# Nanobody mutations at the interface with a DUF465 protein

The target was a DUF465 domain-containing protein from Alphaproteobacteria.

Target sequence: MRSSFQPKGRSLGMSNTPHTLGEEFPGQLEAIHALKAKNARFAQILEEYDSVNDRIHRAETKIEPVSQEEETNLRKQRLALKDRIAEALAEA

Starting nanobody, numbered sequentially along the chain: QLQLVESGGGLVQAGGSMRLSCAASGSIIGYRVGWHRQAPGKQRELVAAIEVLTTTYDDSVKGRFTISRDNTKNTVYLQMNSLKVEDTAVYYCARYGFSENADDYWGQGTQVTVSS

All structures and binding effects described here were computed, and none was measured.

## The CDR3 loop

Mutating binder Glu100 to Asp and Ala102 to Ser in CDR3 left computed binding about the same. Neither the starting nanobody nor the mutant could be placed reliably on the target, so there were no contacts to compare. The starting design remained the current lead.

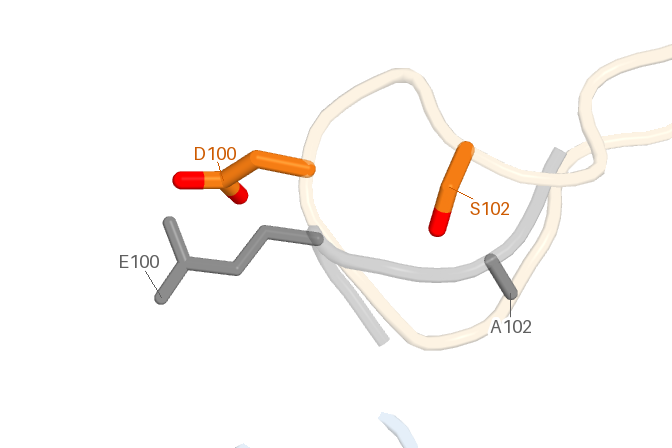
Glu100 to Asp and Ala102 to Ser, with the old binder overlaid on the new pose, old side chains gray and new ones orange; target residues, blue in other close-ups, are too distant to appear. In every panel, a dashed line is a polar contact in that particular model; the discussion ignores those that don't recur across predictions.

Phe98 to Leu, also in CDR3, produced a large predicted gain and became the current lead. The nanobody now adopted a defined pose, with Leu98 against target Ile45 and Arg84. A compact aliphatic side chain may fit between these helical residues better than an aromatic ring.

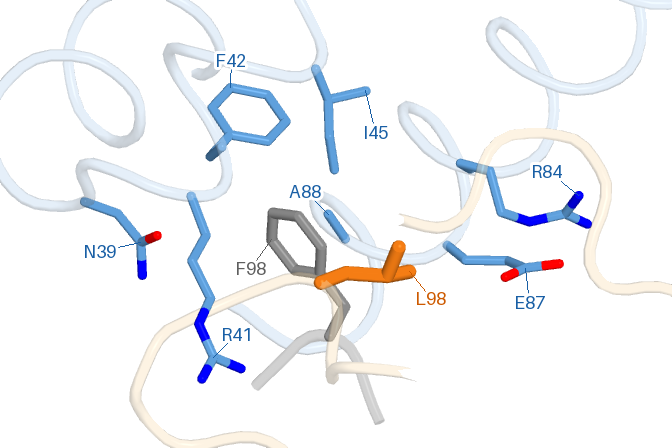
Phe98 to Leu, shown with target Ile45, Arg84 and their neighbors.

Gly97 to Arg made a far poorer predicted binder and was discarded. The glycine backbone had hydrogen-bonded to target Arg41, whereas the mutant had no reliable placement. This position may have little room for a long side chain, or may need glycine's backbone freedom.

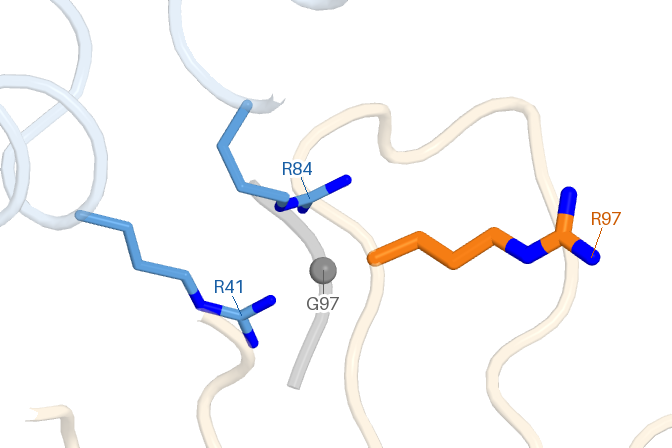
Gly97 to Arg, with target Arg41 and Arg84.

## CDR1, CDR2 and neighboring CDR3 positions

Arg32 to Lys in CDR1, together with Asn101 to Pro in CDR3, was computed to be favorable, and both entered the current lead. Neither original residue had held a steady contact, but Lys32 hydrogen-bonded to target Gln44 and Pro101 rested against target Arg41. Elsewhere, the binder's Ser99 backbone gained a hydrogen bond to target Asn39, while binder Tyr31 lost its bond to target Glu87 and binder Glu51 lost contact with Gln44. The gain could not be assigned to either mutation alone.

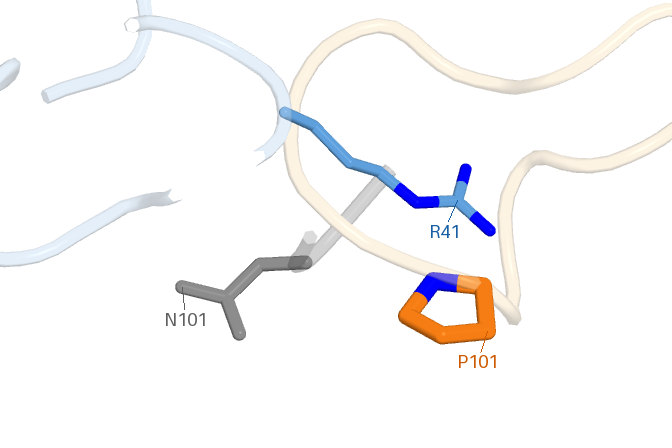
Asn101 to Pro beside target Arg41, with the old binder overlaid on the new pose.

With Leu53 to Tyr in CDR2 and Pro101 to Asp, computed binding went down sharply, and neither was kept. Tyr53 preserved leucine's contacts with target Glu48, Ser51 and Val52 and also reached Arg55. Asp101 gave up proline's packing against target Arg41 and, despite the opposite charge, formed no steady contact in its place. The binder's Thr54 backbone also lost its hydrogen bond to Glu48. Such losses may have outweighed new bonds from binder Glu100 to target Asn39 and Ala40.

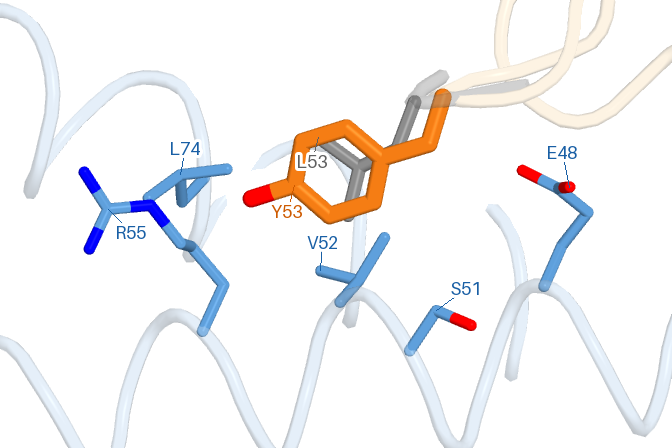
Leu53 to Tyr, with target Glu48, Ser51, Val52, Arg55 and Leu74.

Gly30 to Asn in CDR1 and Tyr96 to Leu in CDR3 gave a large predicted loss and were dropped. Gly30 had only grazed target Ala80, Leu81 and Arg84, as Tyr96 had target Arg41, yet the mutant's pose became uncertain. These light contacts did not explain the result, although either residue might have supported the shape of its loop.

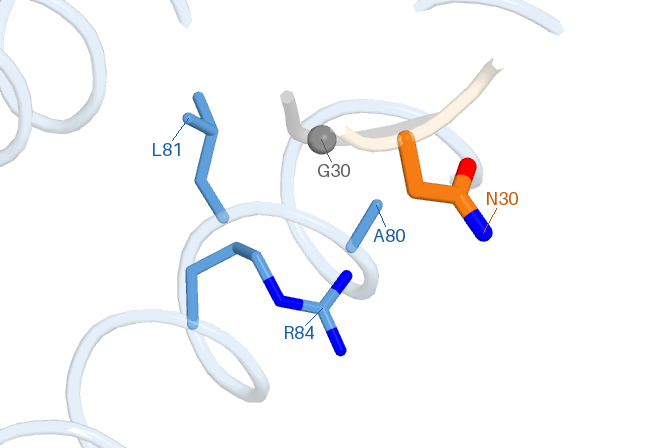
Gly30 to Asn, with target Ala80, Leu81 and Arg84.

Gly30 to Glu combined with Gly97 to Glu was expected to reduce affinity greatly, so both glycines stayed. No dependable pose remained, whereas Gly30 had lain near the target helix bearing Leu81 and Gly97 had bonded to target Arg41. Added bulk at either glycine was a plausible cause, consistent with the earlier mutants at these positions.

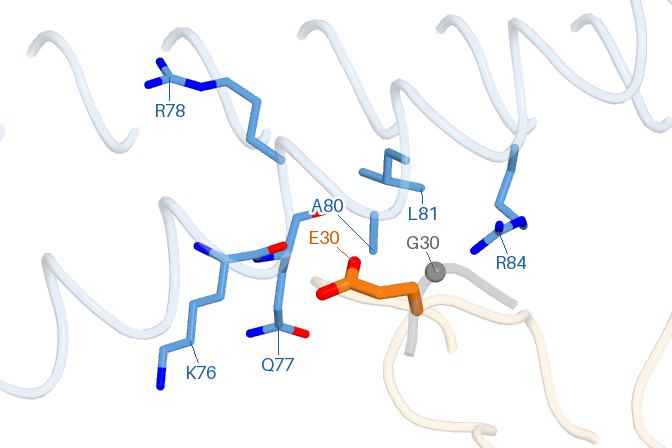
Gly30 to Glu, overlaid on the earlier design's pose, with target residues including Gln77, Ala80, Leu81 and Arg84.

In CDR2, Leu53 to Asp with Thr54 to Val was computed to be highly unfavorable and was not retained. Both original backbones had hydrogen-bonded to target Glu48, as had the Thr54 side chain, and Leu53 had covered target Ser51 and Val52. The mutant could not be positioned with confidence. Aspartate would bring negative charge near Glu48 and valine lacks threonine's hydroxyl, so either could have disrupted this patch.

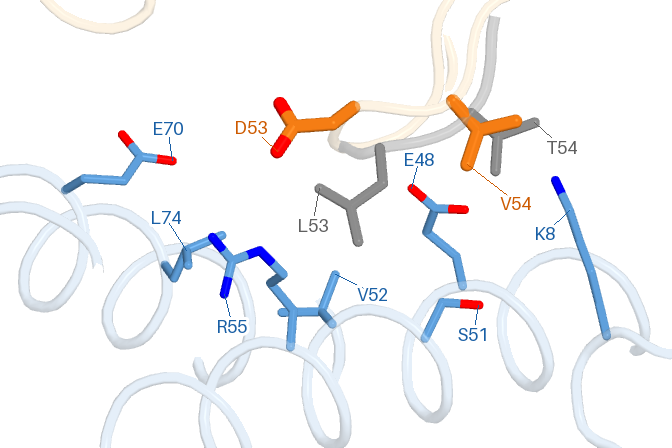
Leu53 to Asp and Thr54 to Val, overlaid on the earlier design's pose, with target residues including Glu48, Ser51, Val52 and Arg55.

The mutant carrying Tyr31 to Phe in CDR1 and Gly97 to Arg was a much poorer predicted binder and was set aside. Phe31 still lay against target Arg84 but lacked the hydroxyl to hydrogen-bond with it. Arg97 kept the backbone bond to target Arg41, while the bond to target Asn39 shifted from binder Ser99 to Leu98. Since Arg97 alone had already caused a large predicted loss, the cost of Phe31 was unclear.

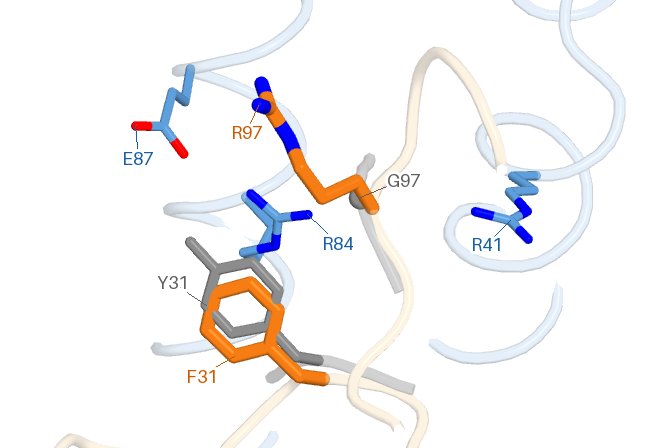
Tyr31 to Phe and Gly97 to Arg, with target Arg41, Arg84 and Glu87.

Tyr96 to Arg lowered computed binding steeply, leaving the current lead unchanged. Where tyrosine had brushed target Arg41, arginine placed a like charge nearby, and binder Lys32 now lay close to Arg41 too. Repulsion was a likely contributor. In CDR2, binder Glu51 also lost its packing against target Glu48, and binder Val52 its packing against target Val52.

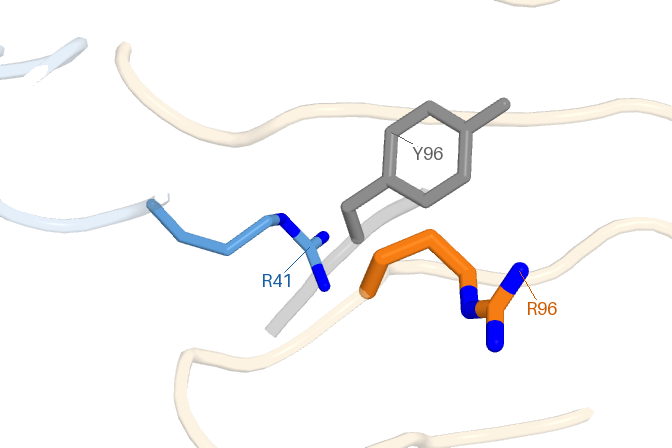
Tyr96 to Arg, with target Arg41.

## Positions 52 and 99 and the surrounding loops

Binder Val52 to Lys in CDR2 brought a large predicted loss and was rejected. Valine had nestled among target Glu48, Val52, Gln77 and Leu81, with its backbone bonded to Glu48, but the mutant had no well-defined pose. A long, charged side chain probably did not suit this partly nonpolar space, even with a glutamate nearby.

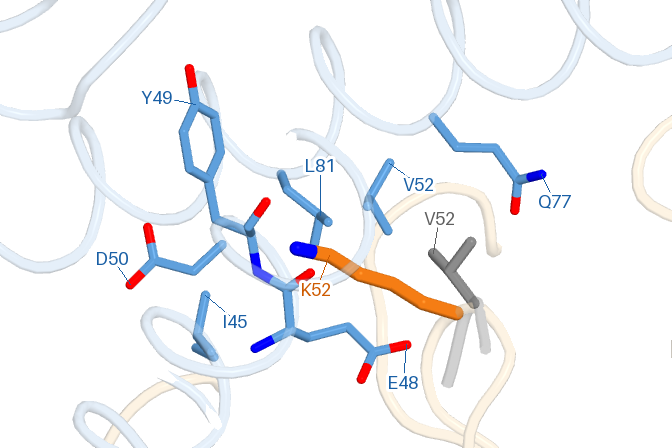
Binder Val52 to Lys, overlaid on the earlier design's pose, with target residues including Glu48, Val52, Gln77 and Leu81.

Ser99 to Ile in CDR3 was expected to enhance affinity greatly and joined the current lead. Serine had offered only a backbone hydrogen bond to target Asn39. Isoleucine kept that bond and packed against target Leu35, Asn39, Phe42 and Ala88, apparently filling a largely hydrophobic site that serine had left open. Binder Tyr31 also switched its hydrogen bond from target Arg84 to Glu87.

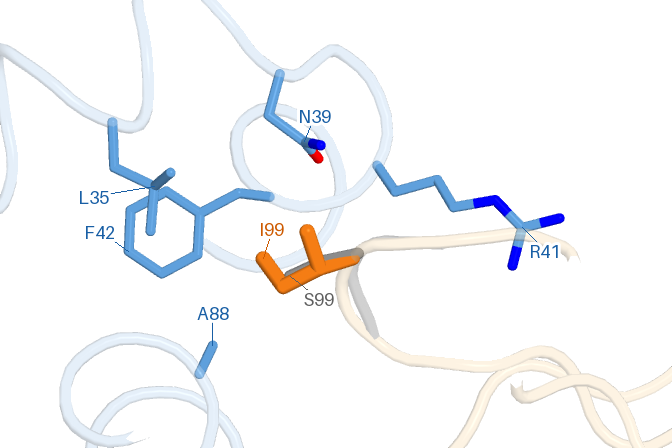
Ser99 to Ile, with target Leu35, Asn39, Arg41, Phe42 and Ala88.

Ile99 to Arg was computed to be roughly neutral, and isoleucine was retained. Arg99 preserved the backbone bond to target Asn39 and the packing with Leu35, Asn39 and Ala88. It lost target Phe42 but reached Glu91 and hydrogen-bonded to the Ala88 backbone. Its aliphatic stem seemed to stand in for much of isoleucine, with the new contacts perhaps making up the difference.

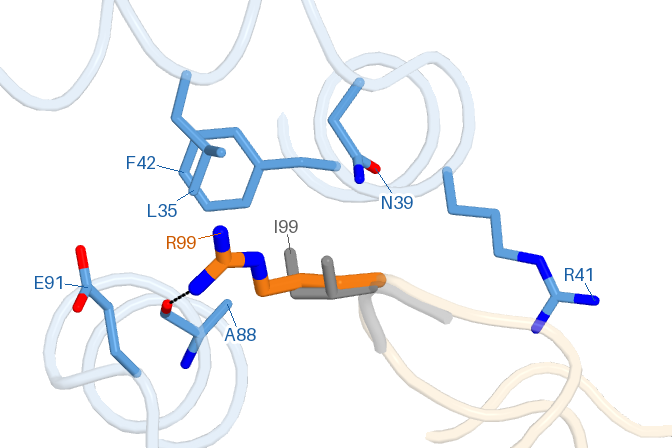
Ile99 to Arg, with target residues including Leu35, Asn39, Phe42, Ala88 and Glu91.

Binder Val52 to Leu with Leu53 to Ile made a poorer predicted binder and was not carried forward. The backbone bonds to target Glu48 survived, and Ile53, like leucine, contacted target Ser51, Val52 and Arg55. However, Leu52 no longer packed against target Val52, and target Gln77 lost both its packing with binder Ile29 and its hydrogen bond to framework Asn71. Side-chain shape, as well as hydrophobicity, therefore appeared to matter in CDR2.

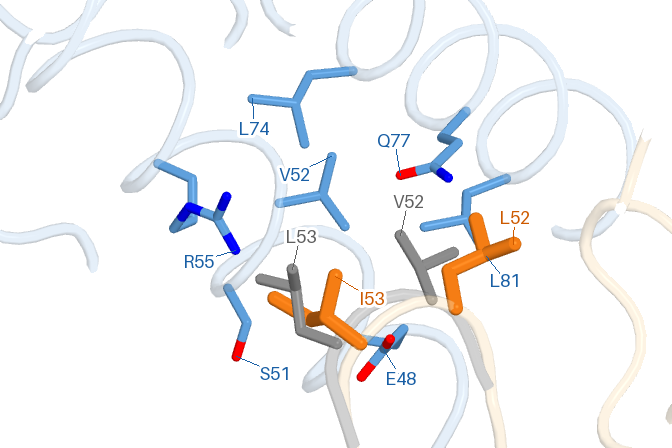
Binder Val52 to Leu and Leu53 to Ile, with target residues including Glu48, Val52, Arg55, Gln77 and Leu81.

Pairing binder Val52 to Asn with Leu98 to Phe sent computed binding far down, and the current lead stood. Valine had packed between the target helices and Leu98 against target Ile45, Arg84 and Ala88, whereas the mutant's placement was unresolved. Asparagine made a nonpolar contact position polar, and phenylalanine reversed an earlier predicted gain, so both may have contributed.

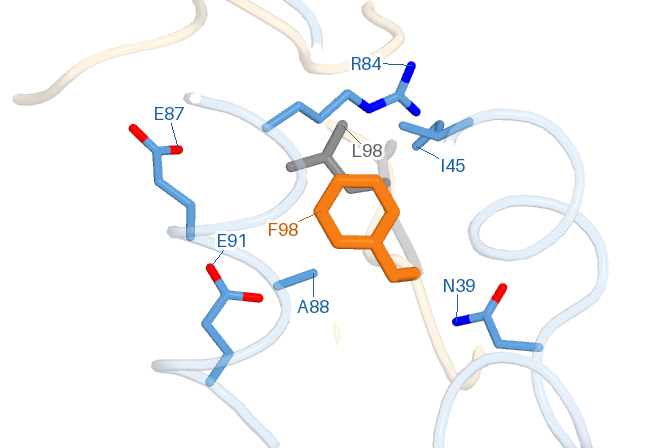
Leu98 to Phe, with target residues including Ile45, Arg84, Glu87 and Ala88.

## CDR1 and CDR3 around target Arg84

Tyr31 to Phe together with Pro101 to Leu was computed to be strongly unfavorable, and neither was adopted. Phe31 stayed against target Arg84 but lost the hydrogen bond to Glu87, and Leu101 only skimmed target Arg41, where proline had packed. Hydrogen bonds from the binder's Ile29 backbone to Arg84 and from binder Lys32 to target Gln44 also disappeared, although binder Leu98 gained packing. The missing hydroxyl, the loss of proline's rigidity, or both could have been responsible.

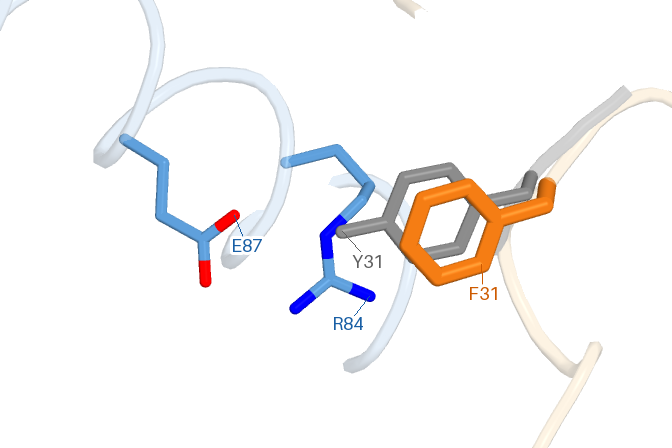
Tyr31 to Phe, with target Arg84 and Glu87.

Leu98 to Met resulted in a large predicted loss, so leucine stayed. Methionine still contacted target Ile45 and Arg84 but no longer Ala88. In CDR1, the Ile29 backbone lost its bond to Arg84, and Tyr31 its bond to target Glu87. Taken with the phenylalanine result, this suggested that the site favored leucine's branched shape, which may also have helped seat the adjacent loop.

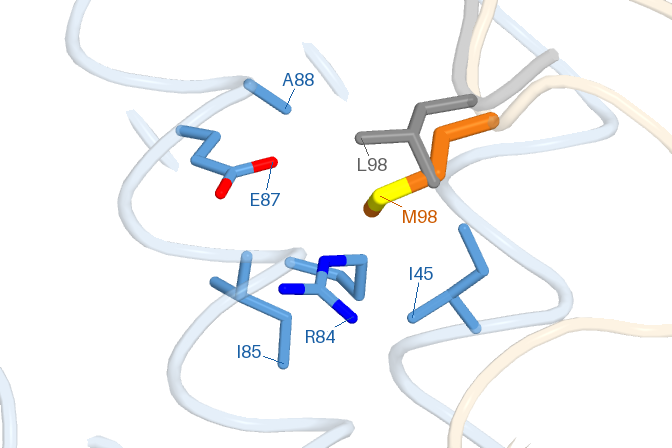
Leu98 to Met, with target Ile45, Arg84, Ile85, Glu87 and Ala88.

## The interface as a whole

The best design overall carried Arg32 to Lys, Phe98 to Leu, Ser99 to Ile and Asn101 to Pro. It was a far better predicted binder than the starting nanobody, with a confidently modelled interface.

Final sequence: QLQLVESGGGLVQAGGSMRLSCAASGSIIGYKVGWHRQAPGKQRELVAAIEVLTTTYDDSVKGRFTISRDNTKNTVYLQMNSLKVEDTAVYYCARYGLIEPADDYWGQGTQVTVSS

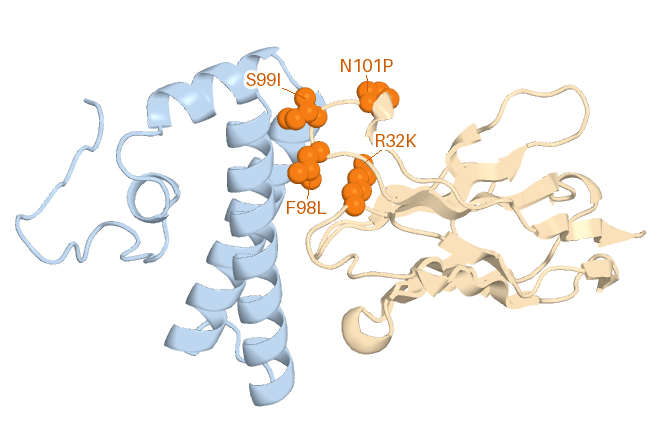
The final complex, with the target pale blue, the binder pale orange and side chains that differ from the start as orange spheres.

Against this target, the predictions most clearly favored well-fitted side chains at binder positions 98 and 99. Leucine was preferred at 98, against target Ile45, Arg84 and Ala88. Position 99 benefited from a side chain large enough to reach target Leu35 and Ala88, with isoleucine and arginine about equal. Lys32 and Pro101, facing target Gln44 and Arg41, were favored as a pair. The models also supported keeping Gly97 beside Arg41, which formed a salt bridge with binder Asp104, and a small nonpolar valine at binder position 52. Support for Gly30, Tyr31, nonpolar Leu53 and the Thr54 hydroxyl that bonded to target Glu48 came only from paired mutations.

The predictions argued against phenylalanine or methionine at 98, long charged side chains at 52 or 97, and a positive charge at 96 next to target Arg41. Even conservative hydrophobic exchanges lowered computed binding, suggesting that a binder for this surface needs to match its shape as well as its chemistry.